# Side-chain swaps in a minibinder against a DinB family protein

The target was a DinB family protein from Alteromonadales.

Target sequence: MIESQLIILQQAKTYLTSVSEQQYTQIISPYFMSSAGAHMRHILDHYYAIINGLSEGLIDYDKRSRGGIIESCPQAALQSIQEISDFLNALTAHQLQQTIKLSTEISVTDKQVAIVDTSLAREIIFTGSHAVHHLATIKHIAQAQEIEVEGSLGIAPATATFLRAG

Starting minibinder: MKLTEELKEAAKEYGVNYERFEETLEDFEEGRIDPFELYAILSDVLFEYEDDGLFDSPEQANELMEMLQEVYEEEQ

Folding the sequences together gives this model.
Amino acid sequence: MIESQLIILQQAKTYLTSVSEQQYTQIISPYFMSSAGAHMRHILDHYYAIINGLSEGLIDYDKRSRGGIIESCPQAALQSIQEISDFLNALTAHQLQQTIKLSTEISVTDKQVAIVDTSLAREIIFTGSHAVHHLATIKHIAQAQEIEVEGSLGIAPATATFLRAG
Amino acid sequence: MKLTEELKEAAKEYGVNYERFEETLEDFEEGRIDPFELYAILSDVLFEYEDDGLFDSPEQANELMEMLQEVYEEEQ
């Protein structure tokens, strides 16, 4: 489980080492009105929701790091991914099965939320799946920029292994 | 049912900007835009909605993005 999450994060690292700040922040109008940096920041916001949630007792994916440098600086994003990787590598099996609270929105218009039980393992798996989808969008942005990217970018580790074997 | 119809129905159920979503899918079905354009436009709609916190849950956003990726891959 953690190994597959680290493979997803390695996809992000590989992308980040292959782009300039200009490419990372570029808007590819009219096709993509959000930069690769915006998608990367969104991915990392979700991982930090888990990290902060473990220490605070509540995961809240609606918290955003708007105005931070992750969206505009590939090196800042790389540093954040290293921090997240270190966190994941330090998790014990007991922690992975730990029950934790999740804030979920019941009604956006009435600004109502519910607090539900989940496990740390379930949220990490979800966050990895979430990251894969945004990495796929980042891949499409890079293709529109004519940037050469690894073929596995935006492909889930289980799917990528199956495709290599076939 | 076609994957594009399933995507449209799920987007409507989750309350995404259905008019823009439906028009884009219609353009695609009628050949006015290609699979890359479809992906680019709809992924933007979904990302704007998700990043603004407008889905009831992040799982709804993931489901729609997965379906969009499947539509794109089938048309390659």

Every structure and binding outcome described here was predicted by computation, and none was measured.

## 1. Asp44Ser

Swapping binder Asp44 for serine left predicted affinity about the same. On helix 3, the aspartate had rested against target Met33 and hydrogen-bonded to its backbone. Serine did both and also bonded to the backbone of target Tyr31, which suggested that a small polar group could serve here without a charge. The starting design remained the baseline, the best design so far and the parent of the next mutant.

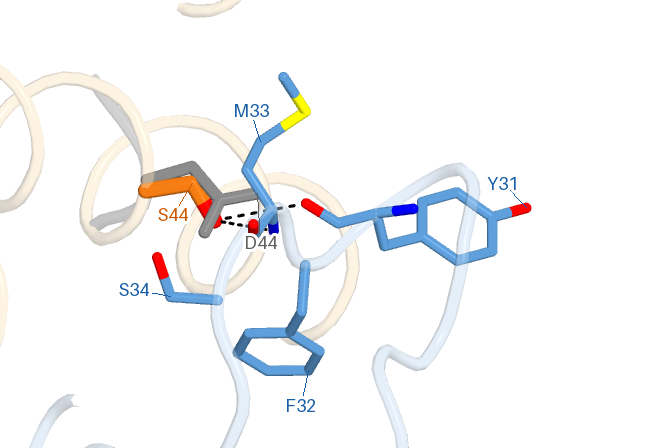
Asp44Ser beside target Tyr31, Phe32, Met33 and Ser34, with the old side chain gray, the new one orange and the target's residues blue. Throughout, dashed lines are the polar contacts of just the one model drawn; some don't hold up in repeat predictions, and the text doesn't count them.

## 2. Phe47Trp

Predicted affinity decreased with Phe47Trp, and the swap was dropped. The helix 3 phenylalanine had nestled among target Ser34, Ala38, His39, His42 and His134. Tryptophan kept His39 and His134 but traded the rest for contact with target His133 and a hydrogen bond to Thr137. Binder Glu50 also lost its bonds to target His42 and His134, so the larger ring probably disturbed its neighbor as well as fitting poorly.

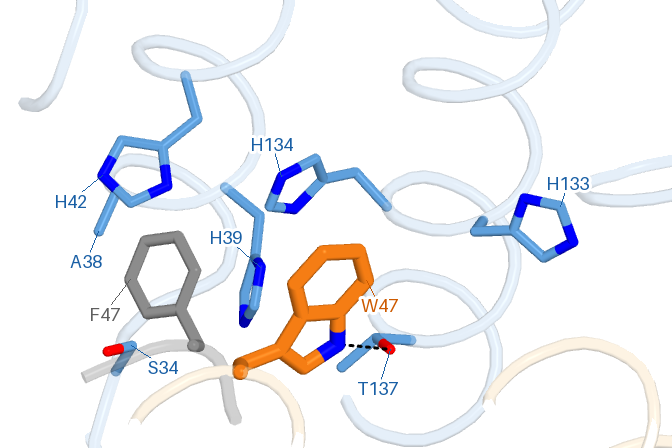
Phe47Trp among target Ser34, Ala38, His39, His42, His133, His134 and Thr137.

## 3. Phe36Trp

Phe36Trp was predicted to be advantageous and became the baseline. Near the start of helix 3, phenylalanine had touched target Tyr31 and Phe32. Tryptophan gave up Phe32 but reached target His140 and Ala144 and hydrogen-bonded to Gln143. Spanning from a target loop to a target helix may explain the gain, although other contacts shifted too. Binder Arg20 and Glu37 gained hydrogen bonds to the loop, while binder Tyr39 lost its bonds to target Thr137.

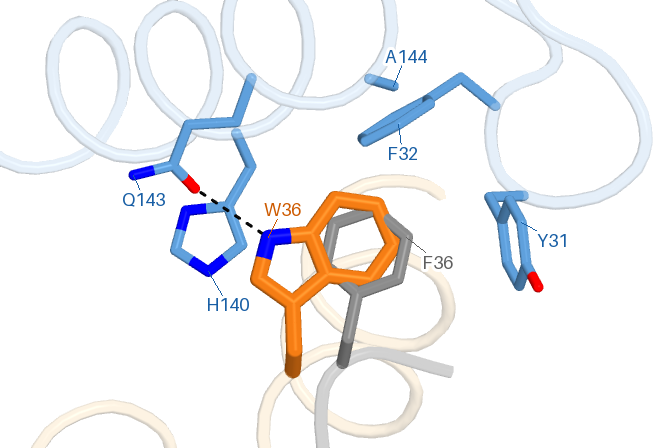
Phe36Trp with target Tyr31, Phe32, His140, Gln143 and Ala144.

## 4. Asn62Arg

With Asn62Arg, on binder helix 4, predicted affinity decreased sharply. Asparagine had lain against target Phe126 while hydrogen-bonding to Ser129 and His133. Arginine retained only the Phe126 contact, probably because it was too long to place its polar end where the short amide had been. Asn62 stayed.

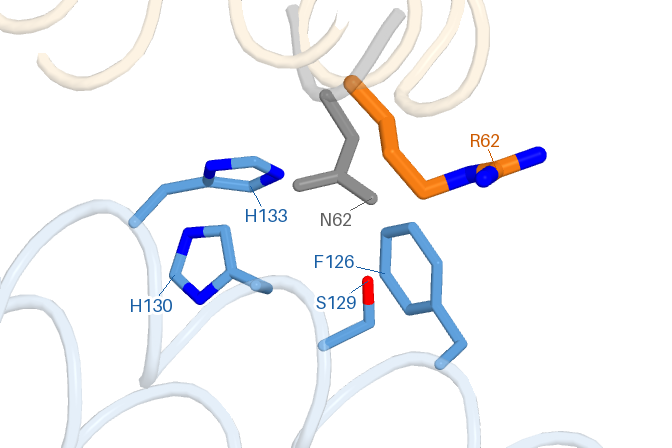
Asn62Arg facing target Phe126, Ser129, His130 and His133.

## 5. Phe47Asn

The Phe47Asn swap was predicted to be severely damaging and was discarded. The mutant could not be placed reliably on the target, so there were no new contacts to interpret. A small polar amide presumably could not fill the space that the phenyl ring had occupied beside target Ala38, His39, His42 and His134.

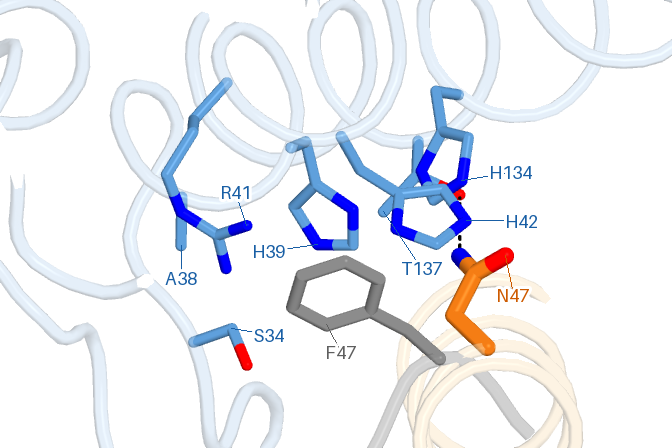
Phe47Asn with nearby target residues, including Ala38, His39, His42 and His134.

## 6. Asp44Gly

A large decrease in predicted affinity followed Asp44Gly, so the baseline stood. There, the aspartate touched target Phe32 and Met33 and hydrogen-bonded to the backbone of Met33 and Ser34. Glycine only grazed Met33, and binder Ser43 and Asn62 lost hydrogen bonds to target Thr137 and His133, respectively. Unlike serine, glycine offered no side chain to hold the target loop, and its flexibility may also have loosened helix 3.

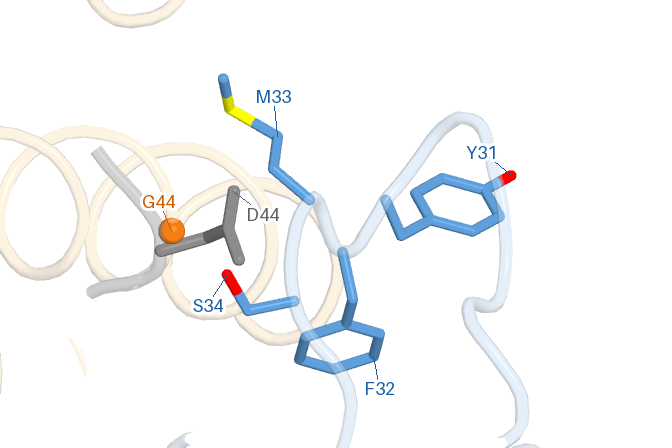
Asp44Gly next to target Tyr31, Phe32, Met33 and Ser34.

## 7. Asp44Ile

Asp44Ile decreased predicted affinity steeply and was not kept. No trustworthy binding arrangement emerged. Isoleucine's branched hydrocarbon side chain could not have replaced the aspartate's hydrogen bonds to the target backbone, and it may have crowded the loop. Together with serine and glycine, it pointed to a need for a compact hydrogen-bonding side chain here.

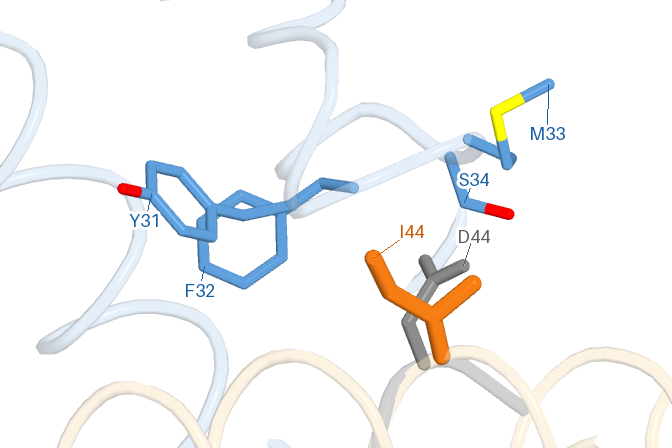
Asp44Ile, overlaid on the baseline's pose, with target Tyr31, Phe32, Met33 and Ser34.

## 8. Phe47Asn, Asp56His and Glu66Thr

Combining Phe47Asn, Asp56His and Glu66Thr was predicted to be highly damaging, and none was carried forward. In the baseline, binder loop residue Asp56 had hydrogen-bonded to the backbone of target Glu105 and Val108, and Glu66 on helix 4 had leaned on target His133. The mutant's position on the target was too uncertain to compare contacts. Phe47Asn had done similar harm alone, so little could be learned about the other two swaps.

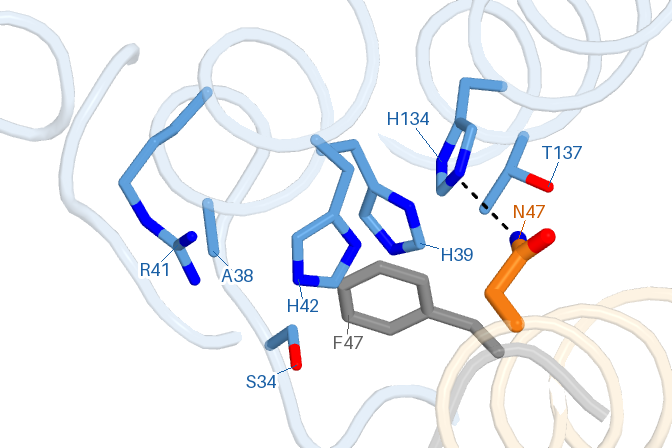
The Phe47Asn swap of this mutant, near target Ala38, His39, His42 and His134.

## 9. Pro58Trp

Pro58Trp lowered predicted affinity, so proline stayed at the start of binder helix 4. Both side chains contacted target Tyr61 and Phe126, and the losses appeared elsewhere. Binder Asp56 lost its backbone hydrogen bond with target Glu105, binder Glu59 left target Phe126, and binder Glu37 lost its bond to target Tyr31. The bulky indole may have nudged the adjoining loop and helix out of place.

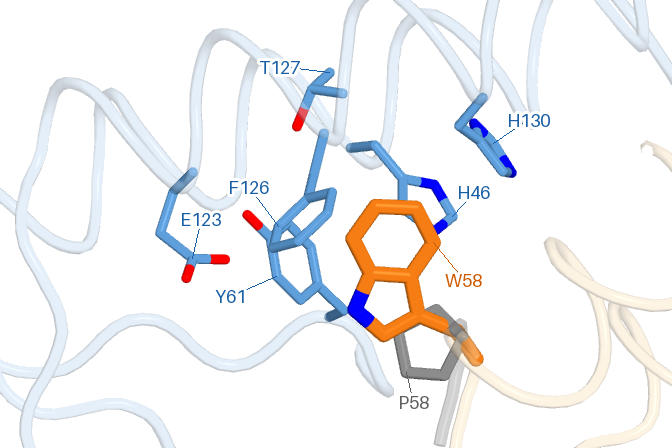
Pro58Trp with surrounding target residues, including Tyr61 and Phe126.

## 10. Glu50Thr, Asp51Glu and Leu54Phe

Predicted affinity decreased greatly when Glu50Thr, Asp51Glu and Leu54Phe were made together, and the baseline was retained. On helix 3, Glu50 had hydrogen-bonded to target His42, His130 and His134, whereas threonine kept only a backbone bond to target Arg64. Glu51 preserved the aspartate's salt bridges to target Arg41, Arg64 and Arg66 but lost its hold on His42. Binder loop position 54 merely brushed target Val108 either way. Losing the histidine contacts was a plausible cause, though no swap was tested alone.

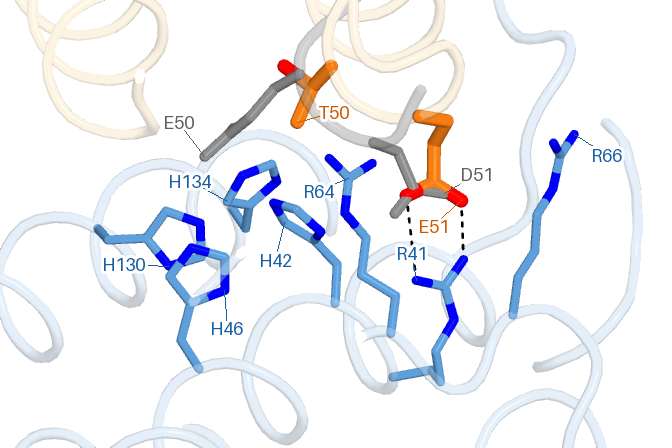
Asp51Glu and Glu50Thr near target Arg41, His42, Arg64, Arg66, His130 and His134.

## 11. Tyr18Asn

Tyr18Asn increased predicted affinity and joined Phe36Trp in the baseline. Neither residue at this binder loop position made a lasting contact with the target, and the only interface change was the loss of the hydrogen bond from binder Glu37 to target Tyr31. The contacts did not explain the gain.

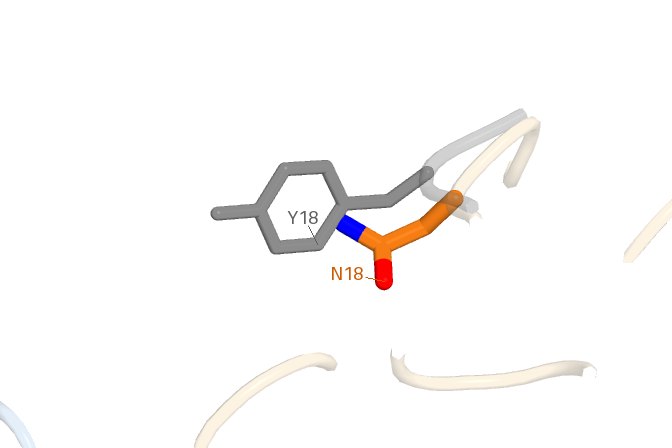
Tyr18Asn, with no target residue near enough to be drawn.

## 12. Arg20Lys, Ile41Met and Gln69Glu

Together, Arg20Lys, Ile41Met and Gln69Glu were predicted to be advantageous, and all three entered the baseline. On helix 2, Lys20 lost the arginine's hydrogen bond to the backbone of target Pro30. On helix 3, Met41 lay against target Tyr31 as isoleucine had. On helix 4, Gln69 had scarcely reached target Ala136, whereas Glu69 touched and hydrogen-bonded to target His133.

Binder Trp36 also regained target Phe32 and moved its hydrogen bond from Gln143 to His140, and binder Glu37 bonded to target Tyr31 again. The new carboxylate-histidine pairing was a reasonable contributor, but the gain could be assigned only to the set.

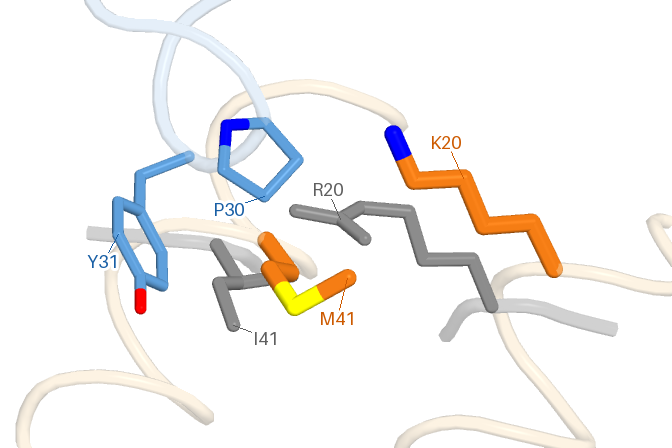
Arg20Lys and Ile41Met beside target Pro30 and Tyr31.

## 13. Phe47Lys, Glu50Tyr and Asp51Gln

The mutant carrying Phe47Lys, Glu50Tyr and Asp51Gln showed a large decrease in predicted affinity and was set aside. It yielded no dependable model of the complex. Helix 3 had lost the phenyl ring beside target His39, the carboxylate that bonded to the target's histidines and the charge that paired with its arginines. Any of these losses could have mattered, as could placing a lysine near an already basic patch.

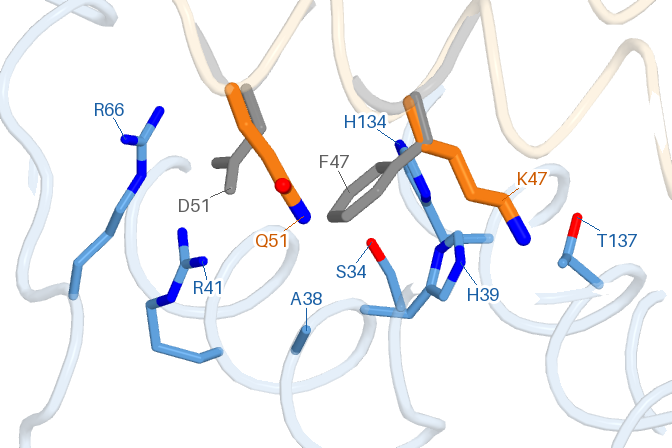
Phe47Lys and Asp51Gln, overlaid on the baseline's pose, near target His39, Arg41, Arg66 and His134.

## 14. Tyr72Ser

Tyr72Ser was predicted to be damaging and was not adopted. Late in binder helix 4, the tyrosine had rested on target His140, while serine made no persistent contact. Binder Trp36 also lost its contact with target Phe32 and switched its hydrogen bond from His140 back to Gln143. The tyrosine ring therefore seemed both to supply contact surface and to help organize this end of the interface.

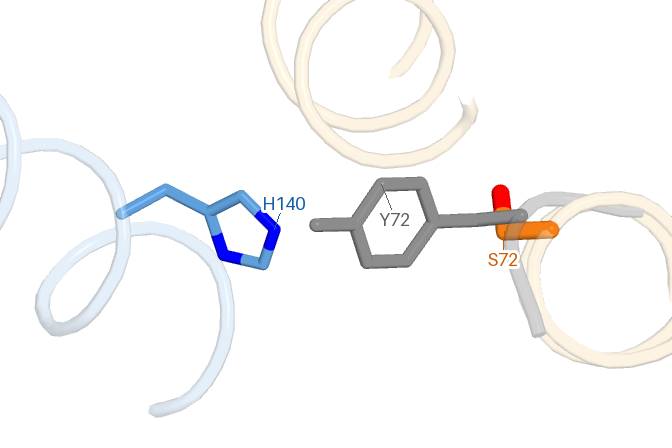
Tyr72Ser opposite target His140.

## 15. Asp44Ser

Made again on the updated baseline, Asp44Ser was predicted to be tolerated, with no clear change in affinity. Serine kept the contacts with target Phe32 and Met33 and bonded to the backbone of Tyr31 and Met33, where aspartate had used Met33 and Ser34. This supported the idea that hydrogen bonding to the loop mattered more than charge. The baseline kept Asp44.

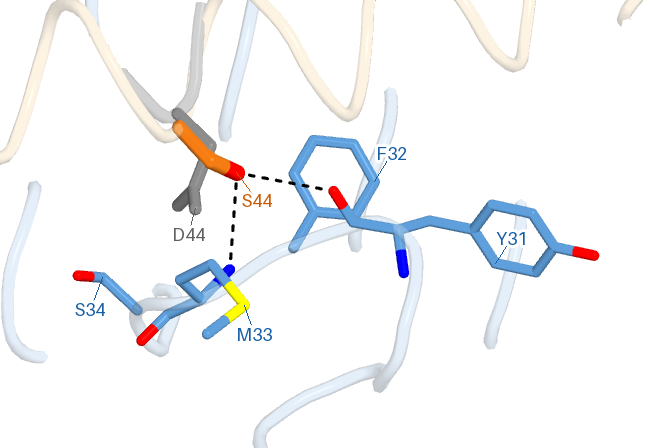
Asp44Ser alongside target Tyr31, Phe32, Met33 and Ser34.

## 16. Met41Phe

Predicted affinity was essentially unchanged by Met41Phe, and methionine stayed. The ring maintained the contact with target Tyr31 and added Pro30, while binder Glu37 lost its hydrogen bond to Tyr31. This helix 3 position apparently had room for a larger hydrophobic group without benefiting from it.

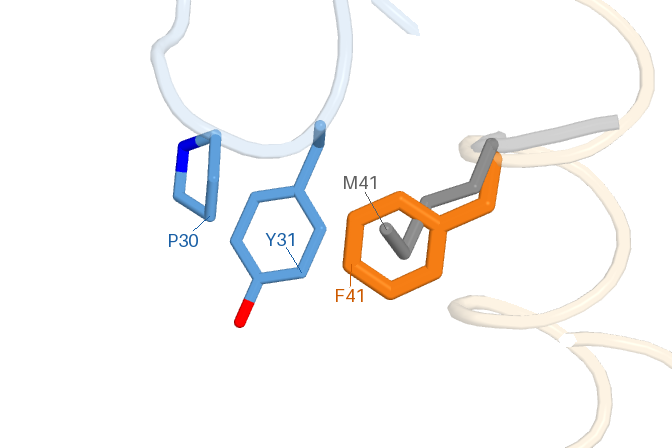
Met41Phe next to target Pro30 and Tyr31.

## 17. Glu69Leu

Glu69Leu decreased predicted affinity, so glutamate was retained. Leucine could not hydrogen-bond to target His133 and hardly touched it. Binder Glu66 also lost contact with that histidine, although binder Asn62 gained a bond to it. A polar partner seemed to suit His133 better here, but the comparison did not show whether the negative charge itself was needed.

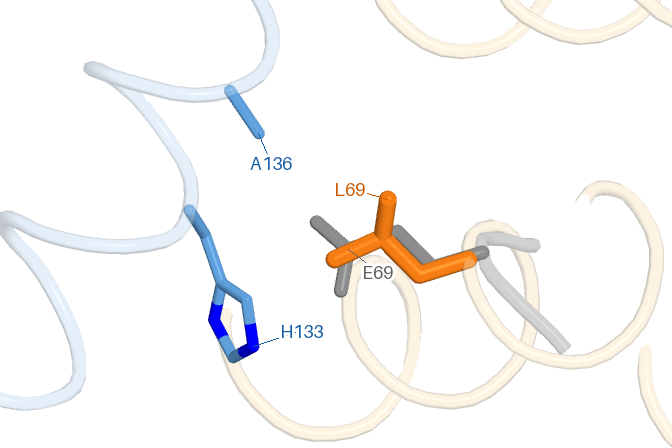
Glu69Leu near target His133 and Ala136.

## The final design and what the target wants

The best design was mutant 12, which carried Tyr18Asn, Arg20Lys, Phe36Trp, Ile41Met and Gln69Glu. Its predicted affinity was far higher than the starting design's, and its interface was modelled with confidence.

Final sequence: MKLTEELKEAAKEYGVNNEKFEETLEDFEEGRIDPWELYAMLSDVLFEYEDDGLFDSPEQANELMEMLEEVYEEEQ

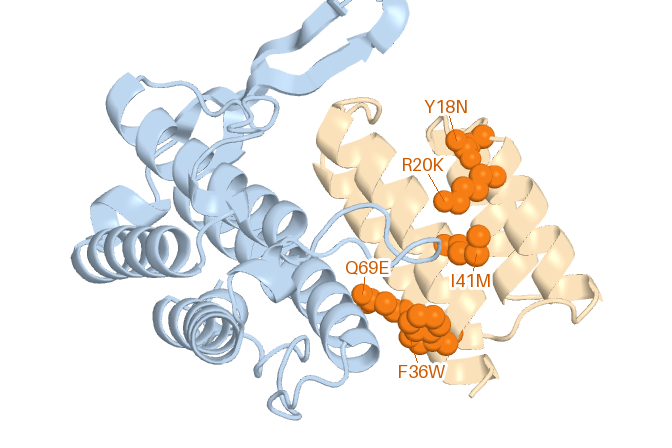
The whole final complex, with the target pale blue, the binder pale orange and the side chains that differ from the start as orange spheres.

The predictions favored an interface carried by binder helices 3 and 4. At its center, position 47 did best with phenylalanine, seated among target Ala38, His39, His42 and His134. Beside it, binder Glu50 bonded to the target's histidines and Asp51 paired with its arginines, though these acids were only ever changed together. Binder position 44 needed a small hydrogen-bonding residue, aspartate or serine, for the target backbone around Met33.

Aromatic bulk was favored near target His140, with tryptophan at binder position 36 and tyrosine at 72, while position 41 accepted methionine or phenylalanine against target Tyr31. Along binder helix 4, the preferred residues were a compact proline at 58, a short polar asparagine at 62 and a hydrogen-bonding glutamate at 69, the last two facing target His133. Asparagine was also favored at binder position 18, for no reason visible in the contacts.

The predictions argued against tryptophan or asparagine at binder position 47, glycine or isoleucine at 44, and replacing the Glu50 and Asp51 pair. They also disfavored oversized side chains at 58 and 62, leucine at 69, and trimming Tyr72 to serine.